Editing a nanobody against a DUF1214 domain-containing protein

The target was a DUF1214 domain-containing protein from Cytophagaceae, possibly a single domain of it: MKTNPKSTKIWAIGLFFLIGVLAYPQDDNTDNEAIETSSETDQVAQWRQILSGTRLNYFHTYRSSTGGFTRVQKLDLCPQGFYNFYGEASFDMSGPKTESGTWSLQARSGSVQLVLTAENGQPGYFQLGMDNKQNILLGNRSYIPAKTGKYGPVCN

The starting binder was a nanobody of 119 residues: QVQLQESGGGLVQSGGSLRLSCAASRNTSSIYIMGWYRQAPGNQRELVASILGKNLTSYVDSVKGRFTISRDIAENTVYLQMNSLNPEDTAVYYCKGNSSSTSLRASYWGKGTQVTVSS

The two are predicted to dock like this:
């Protein structure tokens, strides 16, 4: 059975803008990397172990005396190789956004990128890292991983 | 509940070395990231080093090249090897772990161990 081109419509605009992530330009001057003994292959394997079967959770709440907003993102990275994204923001009148596709990892200049390939085949690239609160970074946005329970992924 | 206990602190002369250990009371496989923080008198607690999984590490710039974080998952222990110490490294050092298993923001802190670097 052939997929209809209409059923492969791009949701990528919402995902990429909601995550707000671009690969960070690496200054190749004298910046010292942390002392590491692992190869890029080992780093990819370690990230795969952490991310596979994991939901990355993002919650941001802004409050003021006159109002506020909430933004929620849930990214399920399933062991089968697919992902499901859900995003919503209280200020976004078009409602929640969803996107599905495949995920993979690739090495880039001593770091690892998460690659999300939407149903239309266009990839998104997100630098992986750790922030100063020990959360997982996708580019400049901080996510809290969960493997089980209320905040865990839904993977069949 | 995981309990974390630091050890290995003490008094050392400038240029010296110390190795801190952080032992966990139970298996830490559900703790996705562990690290070391420090707090000098009158200052905020600051991150020093983090380790994700087995060997994905990150350091604050002031300790790069001098400090090494490592983890022995089988022993439920995280280490901080501190070389070329200087008086500005004087602080209470705390171990922290973040869990991903049941609570979005579950973290565990040790009681701290004093490191004093004399000039």
């Amino acid at each position: 059975m052939k997929t209809n081109p209409k059923s492969t419509k791009i949701w990528a605009i919402g995902l990429f803008f909601l995550i707000g992530v671009l690969a960070y330009p690496q200054d190749d001057n004298t910046d010292n990397e942390a002392i590491e003994t692992s190869s890029e292959t080992d780093q990819v394997a370690q990230w795969r172990q952490i991310l596979s079967g994991t939901r990355l959770n993002y919650f941001h709440t802004y409050r003021s005396s006159t109002g506020g907003f909430t933004r929620v993102q849930k990214l399920d990275l399933c062991p089968q190789g697919f992902y499901n994204f859900y995003g919503e923001a209280s200020f976004d009148m078009s409602g929640p956004k969803t996107e599905s596709g495949t995920w993979s990892l690739q090495a880039r200049s001593g770091s690892v990128q998460l690659v999300l390939t939407a149903e239309n085949g266009q990839p998104g690239y997100f630098q992986l890292g750790m922030d100063n609160k020990q959360n997982i970074l996708l580019g400049n946005r901080s996510y809290i991983p969960a493997k089980t329970g209320k905040y865990g992924p839904v993977c069949n | 509940q995981v309990q974390l206990q630091e050890s290995g602190g003490g008094l050392v002369q400038s240029g010296g070395s110390l190795r801190l250990s952080c032992a966990a009371s139970r298996n830490t496989s559900s703790i996705y990231i562990m690290g070391w923080y420090r707090q000098a008198p009158g200052n905020q607690r600051e991150l020093v080093a983090s380790i994700l999984g087995k060997n994905l590490t990150s350091y604050v710039d002031s300790v790069k090249g001098r400090f090494t974080i490592s983890r022995d998952i089988a022993e439920n222990t995280v280490y901080l090897q501190m070389n070329s110490l200087n008086p500005e490294d004087t602080a209470v050092y705390y171990c922290k772990g973040n869990s991903s298993s049941t609570s979005l923001r579950a973290s565990y802190w040790g009681k701290g161990t004093q490191v004093t670097v004399s000039s």

The site on the target combined a helical stretch from Asp42 to Ile50, strand residues including Phe59, Met130, Gln134 and Pro145, and loop residues including Lys133, Lys147 and Thr148. Numbering runs sequentially along each chain, without an antibody scheme, and CDR1, CDR2 and CDR3 are the nanobody's variable loops. All structures and all gains or losses in binding were computed, and none was checked by experiment.

The starting nanobody served as the current lead, although it could not be placed reliably on the target. The first candidate changed Tyr32 to Ser in CDR1, where no contacts could yet be assigned. Predicted affinity fell. The edit exchanged an aromatic ring for a small polar group, but the pose remained uncertain, so no lost contact could be blamed.

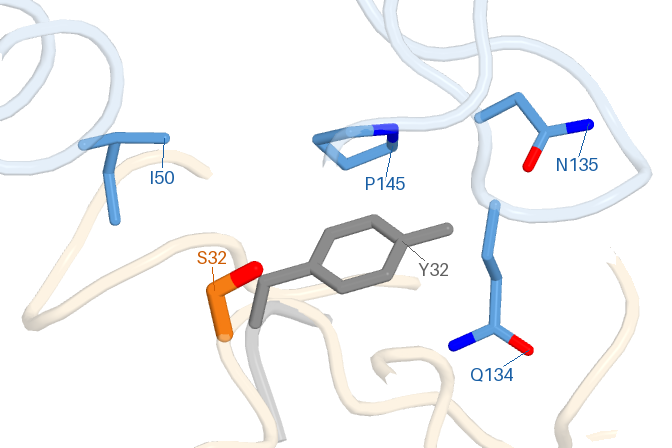
Tyr32 to Ser is shown with the old side chain in gray, the new one in orange, and target Ile50, Gln134, Asn135 and Pro145 in blue. Throughout, dashed lines are the polar contacts of just the one model drawn; the text goes by what most predictions agree on, which may be fewer bonds.

Tyr32 to Arg put a long, positively charged side chain at the same position. This was predicted to be damaging, and the binder again lacked a dependable placement. That both replacements lost ground suggested, weakly, some value in the ring.

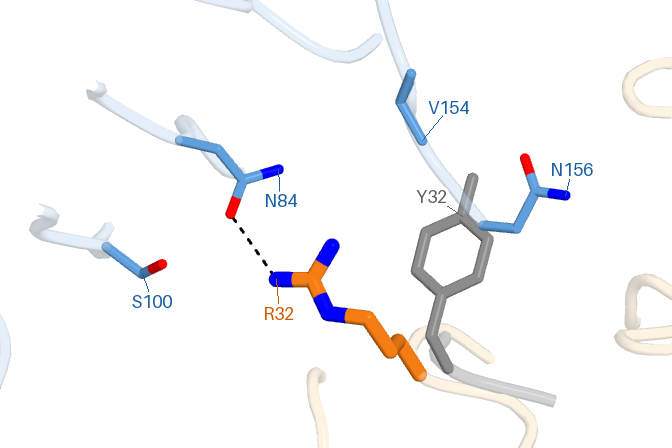
Tyr32 to Arg is shown with target Asn84, Ser100, Val154 and Asn156, the old binder superimposed on the new pose.

In CDR3, Ser101 to Gln lengthened a polar residue with no known partners. The modelled interface deteriorated, and the unresolved pose offered no explanation.

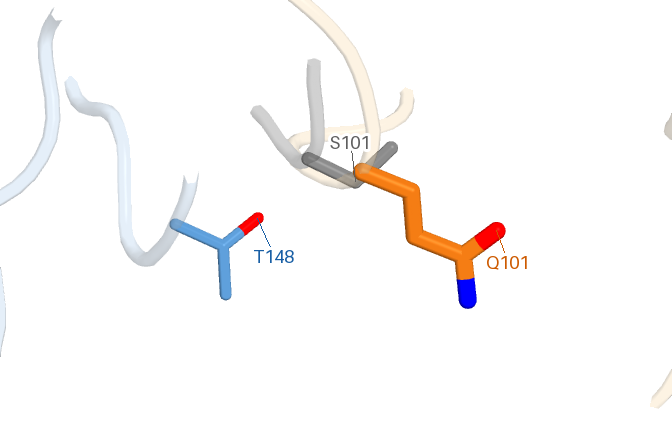
Ser101 to Gln is shown with target Thr148.

Ser50 to Phe replaced a small hydroxyl side chain in CDR2, also without assigned contacts, with a bulky ring. Predicted affinity dropped. The added hydrophobic surface brought no reliable docking position.

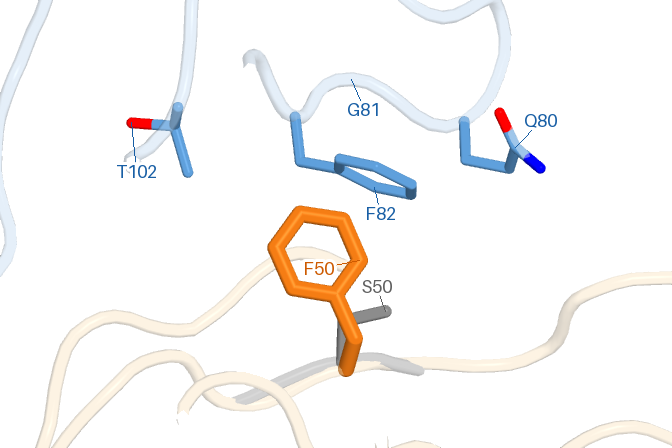
Ser50 to Phe is shown with target Gln80, Gly81, Phe82 and Thr102, the old binder superimposed on the new pose.

Nearby, Leu52 to Trp enlarged a hydrophobic residue whose partners were still undefined. The edit was predicted to be damaging. Crowding was conceivable, but the placement was too doubtful to show it.

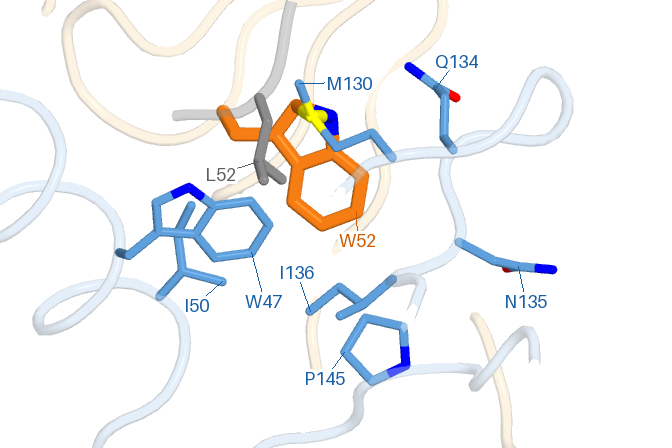
Leu52 to Trp is shown with target residues including Trp47, Ile50, Met130 and Ile136.

Ser100 to Pro altered another CDR3 residue without established contacts. Here the modelled interface deteriorated. Proline restricts the backbone and removes its amide hydrogen, though without a trustworthy pose neither effect could be tied to the result.

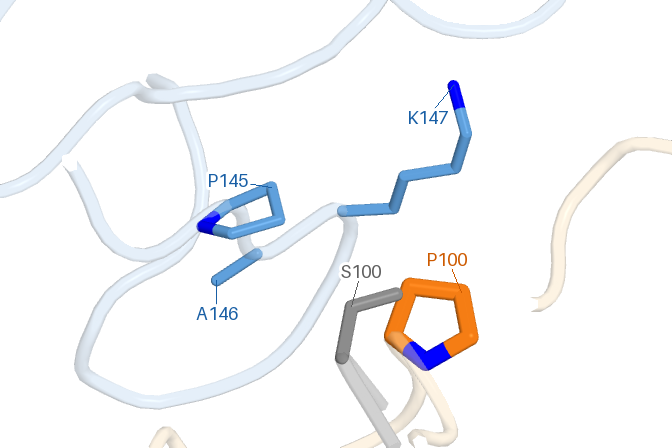
Ser100 to Pro is shown with target Pro145, Ala146 and Lys147.

The next candidate carried Ser58 to Leu, making a CDR2 position of unknown role larger and nonpolar. Predicted affinity fell, and the binder's position stayed ambiguous.

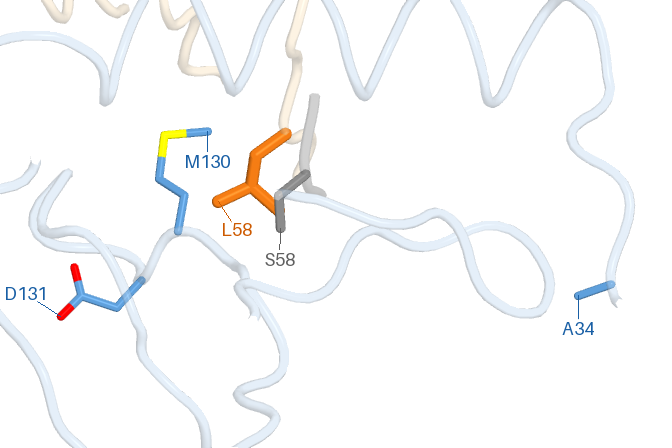
Ser58 to Leu is shown with target Ala34, Met130 and Asp131.

Leu104 to Lys introduced a charge in CDR3, where the leucine had no identifiable partner. This was predicted to be damaging. Lysine is costly to bury, but the model could not establish whether it was buried.

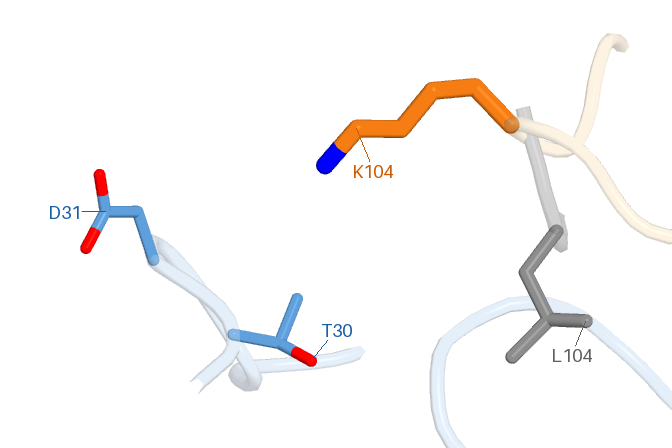
Leu104 to Lys is shown with target Thr30 and Asp31, the old binder superimposed on the new pose.

At the adjacent position, likewise unplaced, Arg105 to Val removed a charge and shortened the side chain. The modelled interface deteriorated, for reasons the uncertain pose left open.

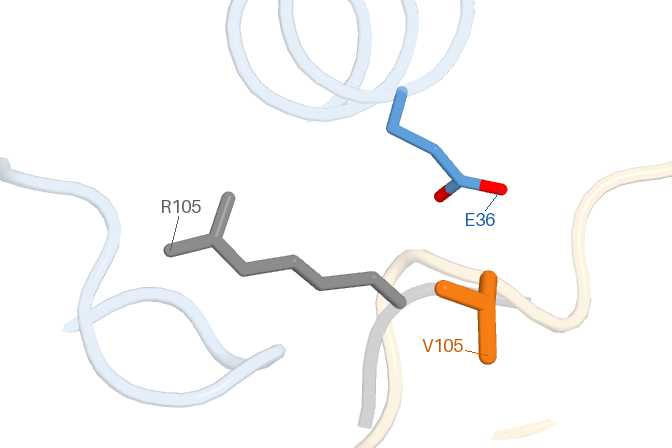
Arg105 to Val is shown with target Glu36.

Ser58 to Ile returned to CDR2 with a differently branched hydrophobic residue, the serine's contacts still unknown. Predicted affinity declined, and no convincing pose emerged. Neither nonpolar replacement had matched serine here.

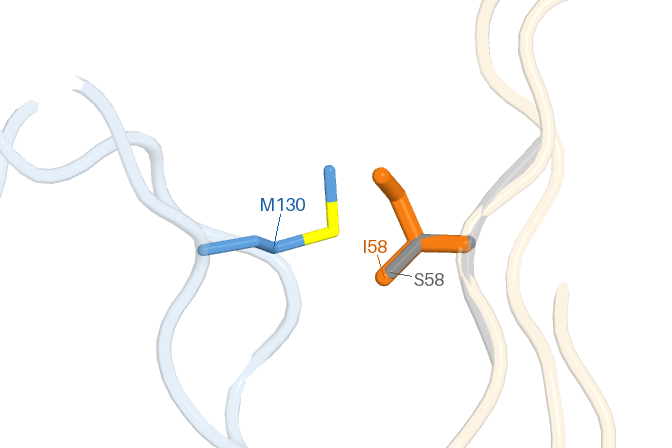
Ser58 to Ile is shown with target Met130, the old binder superimposed on the new pose.

Leu56 to Ile moved a side-chain branch closer to the CDR2 backbone, at a residue with no assigned contacts. The edit was predicted to be advantageous, and this candidate became the current lead. The binder now had a credible pose, with Ile56 resting against Gln46 and Trp47 of the target helix. Since the two isomers are equally large and similarly hydrophobic, the gain probably came from shape or backbone preference.

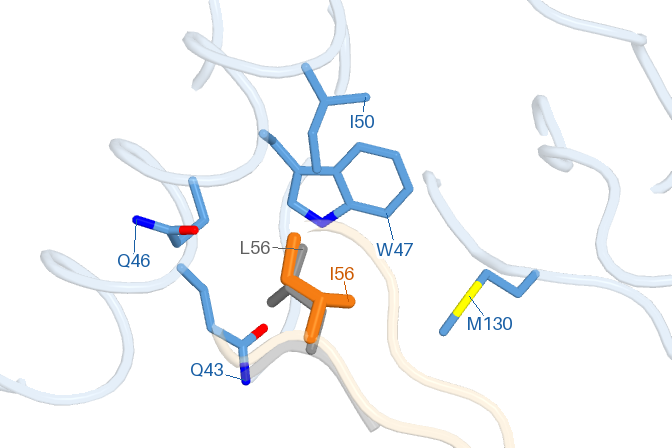
Leu56 to Ile is shown with target Gln43, Gln46, Trp47, Ile50 and Met130.

On that background came Ser100 to Asn. The serine only grazed target Pro145, Ala146 and Lys147. Predicted affinity rose sharply, and the edit was carried forward. Asn100 lay against target Pro145, and its backbone formed a hydrogen bond with the backbone of target Lys147. Elsewhere, binder Tyr32 gained contact with target Ile50 and Ile136, while binder Ile56 reached target Gln43. A slightly larger polar residue may have seated CDR3 better and so settled the other loops, which the rigid proline might have been unable to do.

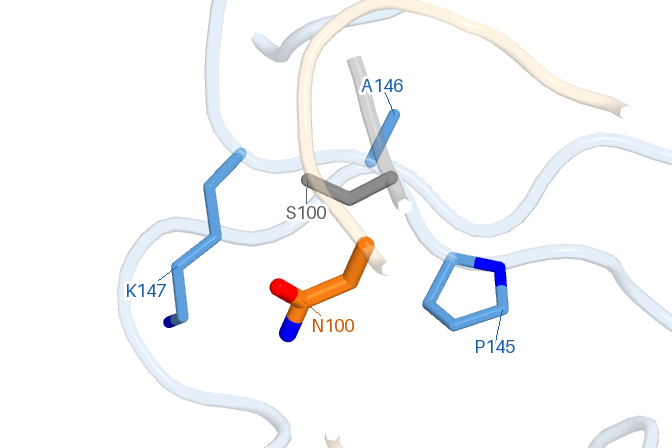
Ser100 to Asn is shown with target Pro145, Ala146 and Lys147.

Asn98 to Arg changed a CDR3 residue that hydrogen-bonded to the backbone of target Lys133 and Gln134. The edit was predicted to be tolerated, with essentially no change, and the current lead was retained. Arginine kept the bond to Lys133, leaned on Gln134 and hydrogen-bonded to target Asn135. Binder Lys96 gained packing and a backbone hydrogen bond with Gln134, but binder Ser50 lost its bond to that residue. The gains and losses apparently cancelled.

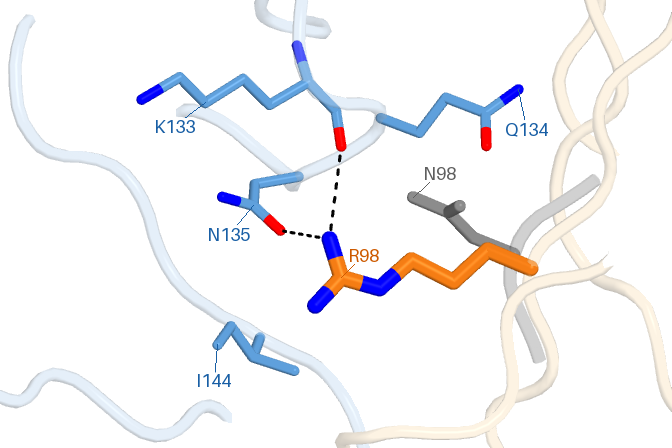
Asn98 to Arg is shown with target Lys133, Gln134, Asn135 and Ile144.

Gly53 to Asn added a side chain in CDR2, where the glycine made only glancing contact with target Gln46 and Ile50. The modelled interface improved, making this candidate the current lead. Asn53 hydrogen-bonded to target Gln46, including its backbone, and to Gln49, while nestling against Gln46 and Ile50. In CDR3, binder Ser101 gained backbone-to-backbone bonds with target Lys147 and Thr148. Amides both donate and accept hydrogen bonds, so asparagine plausibly suited this glutamine-rich helix while filling space that glycine had left empty.

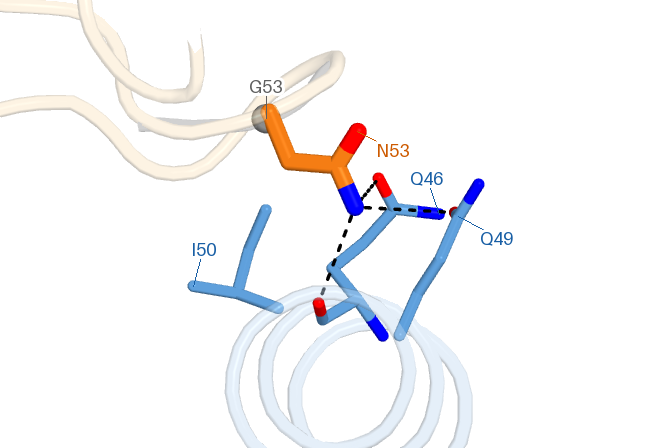
Gly53 to Asn is shown with target Gln46, Gln49 and Ile50.

Leu52 to Met altered the neighbouring residue, which by now sat on a hydrophobic patch formed by target Trp47, Ile50 and Met130. Predicted affinity fell steeply, and the edit was dropped. Methionine touched the same residues, yet packing was lost between binder Tyr32 and target Ile50, binder Asn53 and target Gln46, and binder Ile56 and target Gln43. Leucine's compact, branched shape probably let its neighbours approach closely. The earlier result with tryptophan, although obtained without a reliable pose, also fitted a need for shape as well as hydrophobicity.

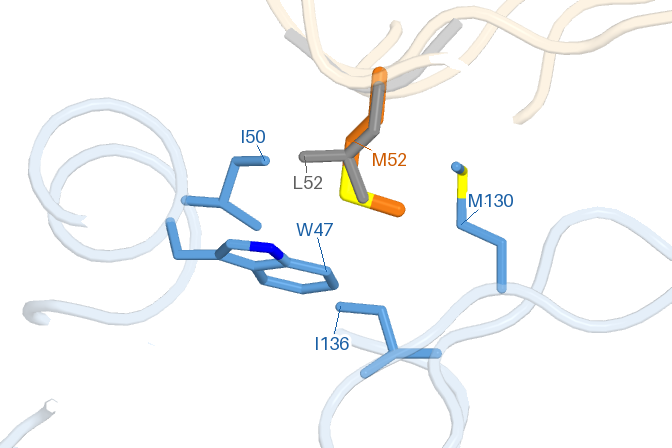
Leu52 to Met is shown with target Trp47, Ile50, Met130 and Ile136.

Asn100 to Leu substituted a nonpolar side chain of similar size. In the current lead, the asparagine contacted target Pro145 and Lys147 and shared a backbone bond with the latter. The edit was predicted to be damaging and was not kept. Leucine preserved those contacts and also reached target Ile50. However, hydrogen bonds disappeared between binder Ser50 and target Gln134, binder Asn98 and the target Lys133 backbone, and the backbones of binder Ser101 and target Lys147. Asparagine's advantage therefore seemed to lie in how it positioned the surrounding residues, since the backbone bond at position 100 was not sufficient.

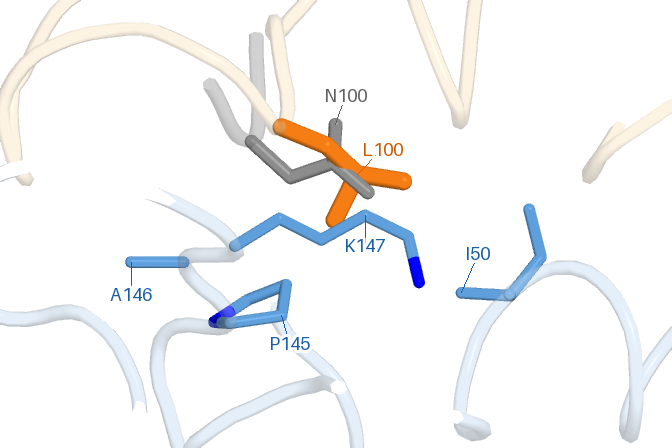
Asn100 to Leu is shown with target Ile50, Pro145, Ala146 and Lys147.

Ile33 to Val trimmed a carbon from a CDR1 residue lying against target Met130 and Gln134. The modelled interface deteriorated, so the current lead stood. Valine retained both partners, but binder Ser101 lost its backbone bond with target Lys147. A looser fit may have shifted the binder slightly, though the local contacts did not explain the result.

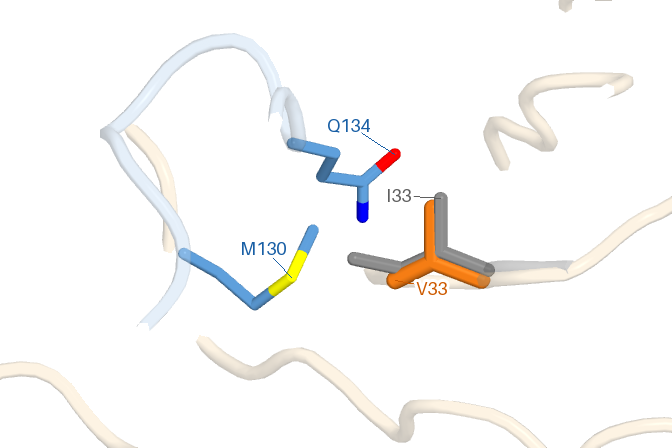
Ile33 to Val is shown with target Met130 and Gln134.

The best design overall combined Leu56 to Ile, Ser100 to Asn and Gly53 to Asn. Its predicted affinity was far above that of the start, and its interface was modelled with confidence. Its sequence was: QVQLQESGGGLVQSGGSLRLSCAASRNTSSIYIMGWYRQAPGNQRELVASILNKNITSYVDSVKGRFTISRDIAENTVYLQMNSLNPEDTAVYYCKGNSNSTSLRASYWGKGTQVTVSS

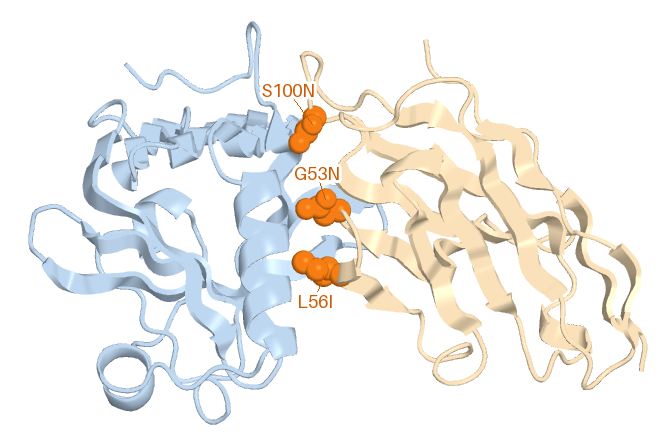
The whole final complex is shown with the target in pale blue, the binder in pale orange, and the side chains that differ from the start as orange spheres.

Taken together, the predictions favored closely fitting hydrophobic residues surrounded by hydrogen bonds. On the target helix and Met130, they favored branched side chains at binder Leu52, Ile56 and Ile33, with an amide at binder position 53 to meet target Gln46 and Gln49. Binder Tyr32 laid its ring against target Ile50, Ile136 and Pro145. Around target Asn132 to Gln134, binder Tyr37, Ser50, Lys96 and Asn98 supplied hydrogen bonds, and arginine was tolerated at position 98.

In CDR3, the predictions favored asparagine at position 100, with the backbones of Asn100 and Ser101 bonded to target Lys147 and that of Ser101 also to Thr148. Binder Leu104 covered target Asn57, Phe59, Ile144 and Tyr151, and binder Arg105 rested on Ile144. The clearest edits to avoid were methionine at binder position 52, leucine at 100 and valine at 33, each of which kept its local partners while contacts elsewhere were lost. Replacing binder Tyr32, Ser50, Ser58, Ser101, Leu104 or Arg105 was also disfavored, but those edits were tried only before a reliable pose existed, making them weaker guides.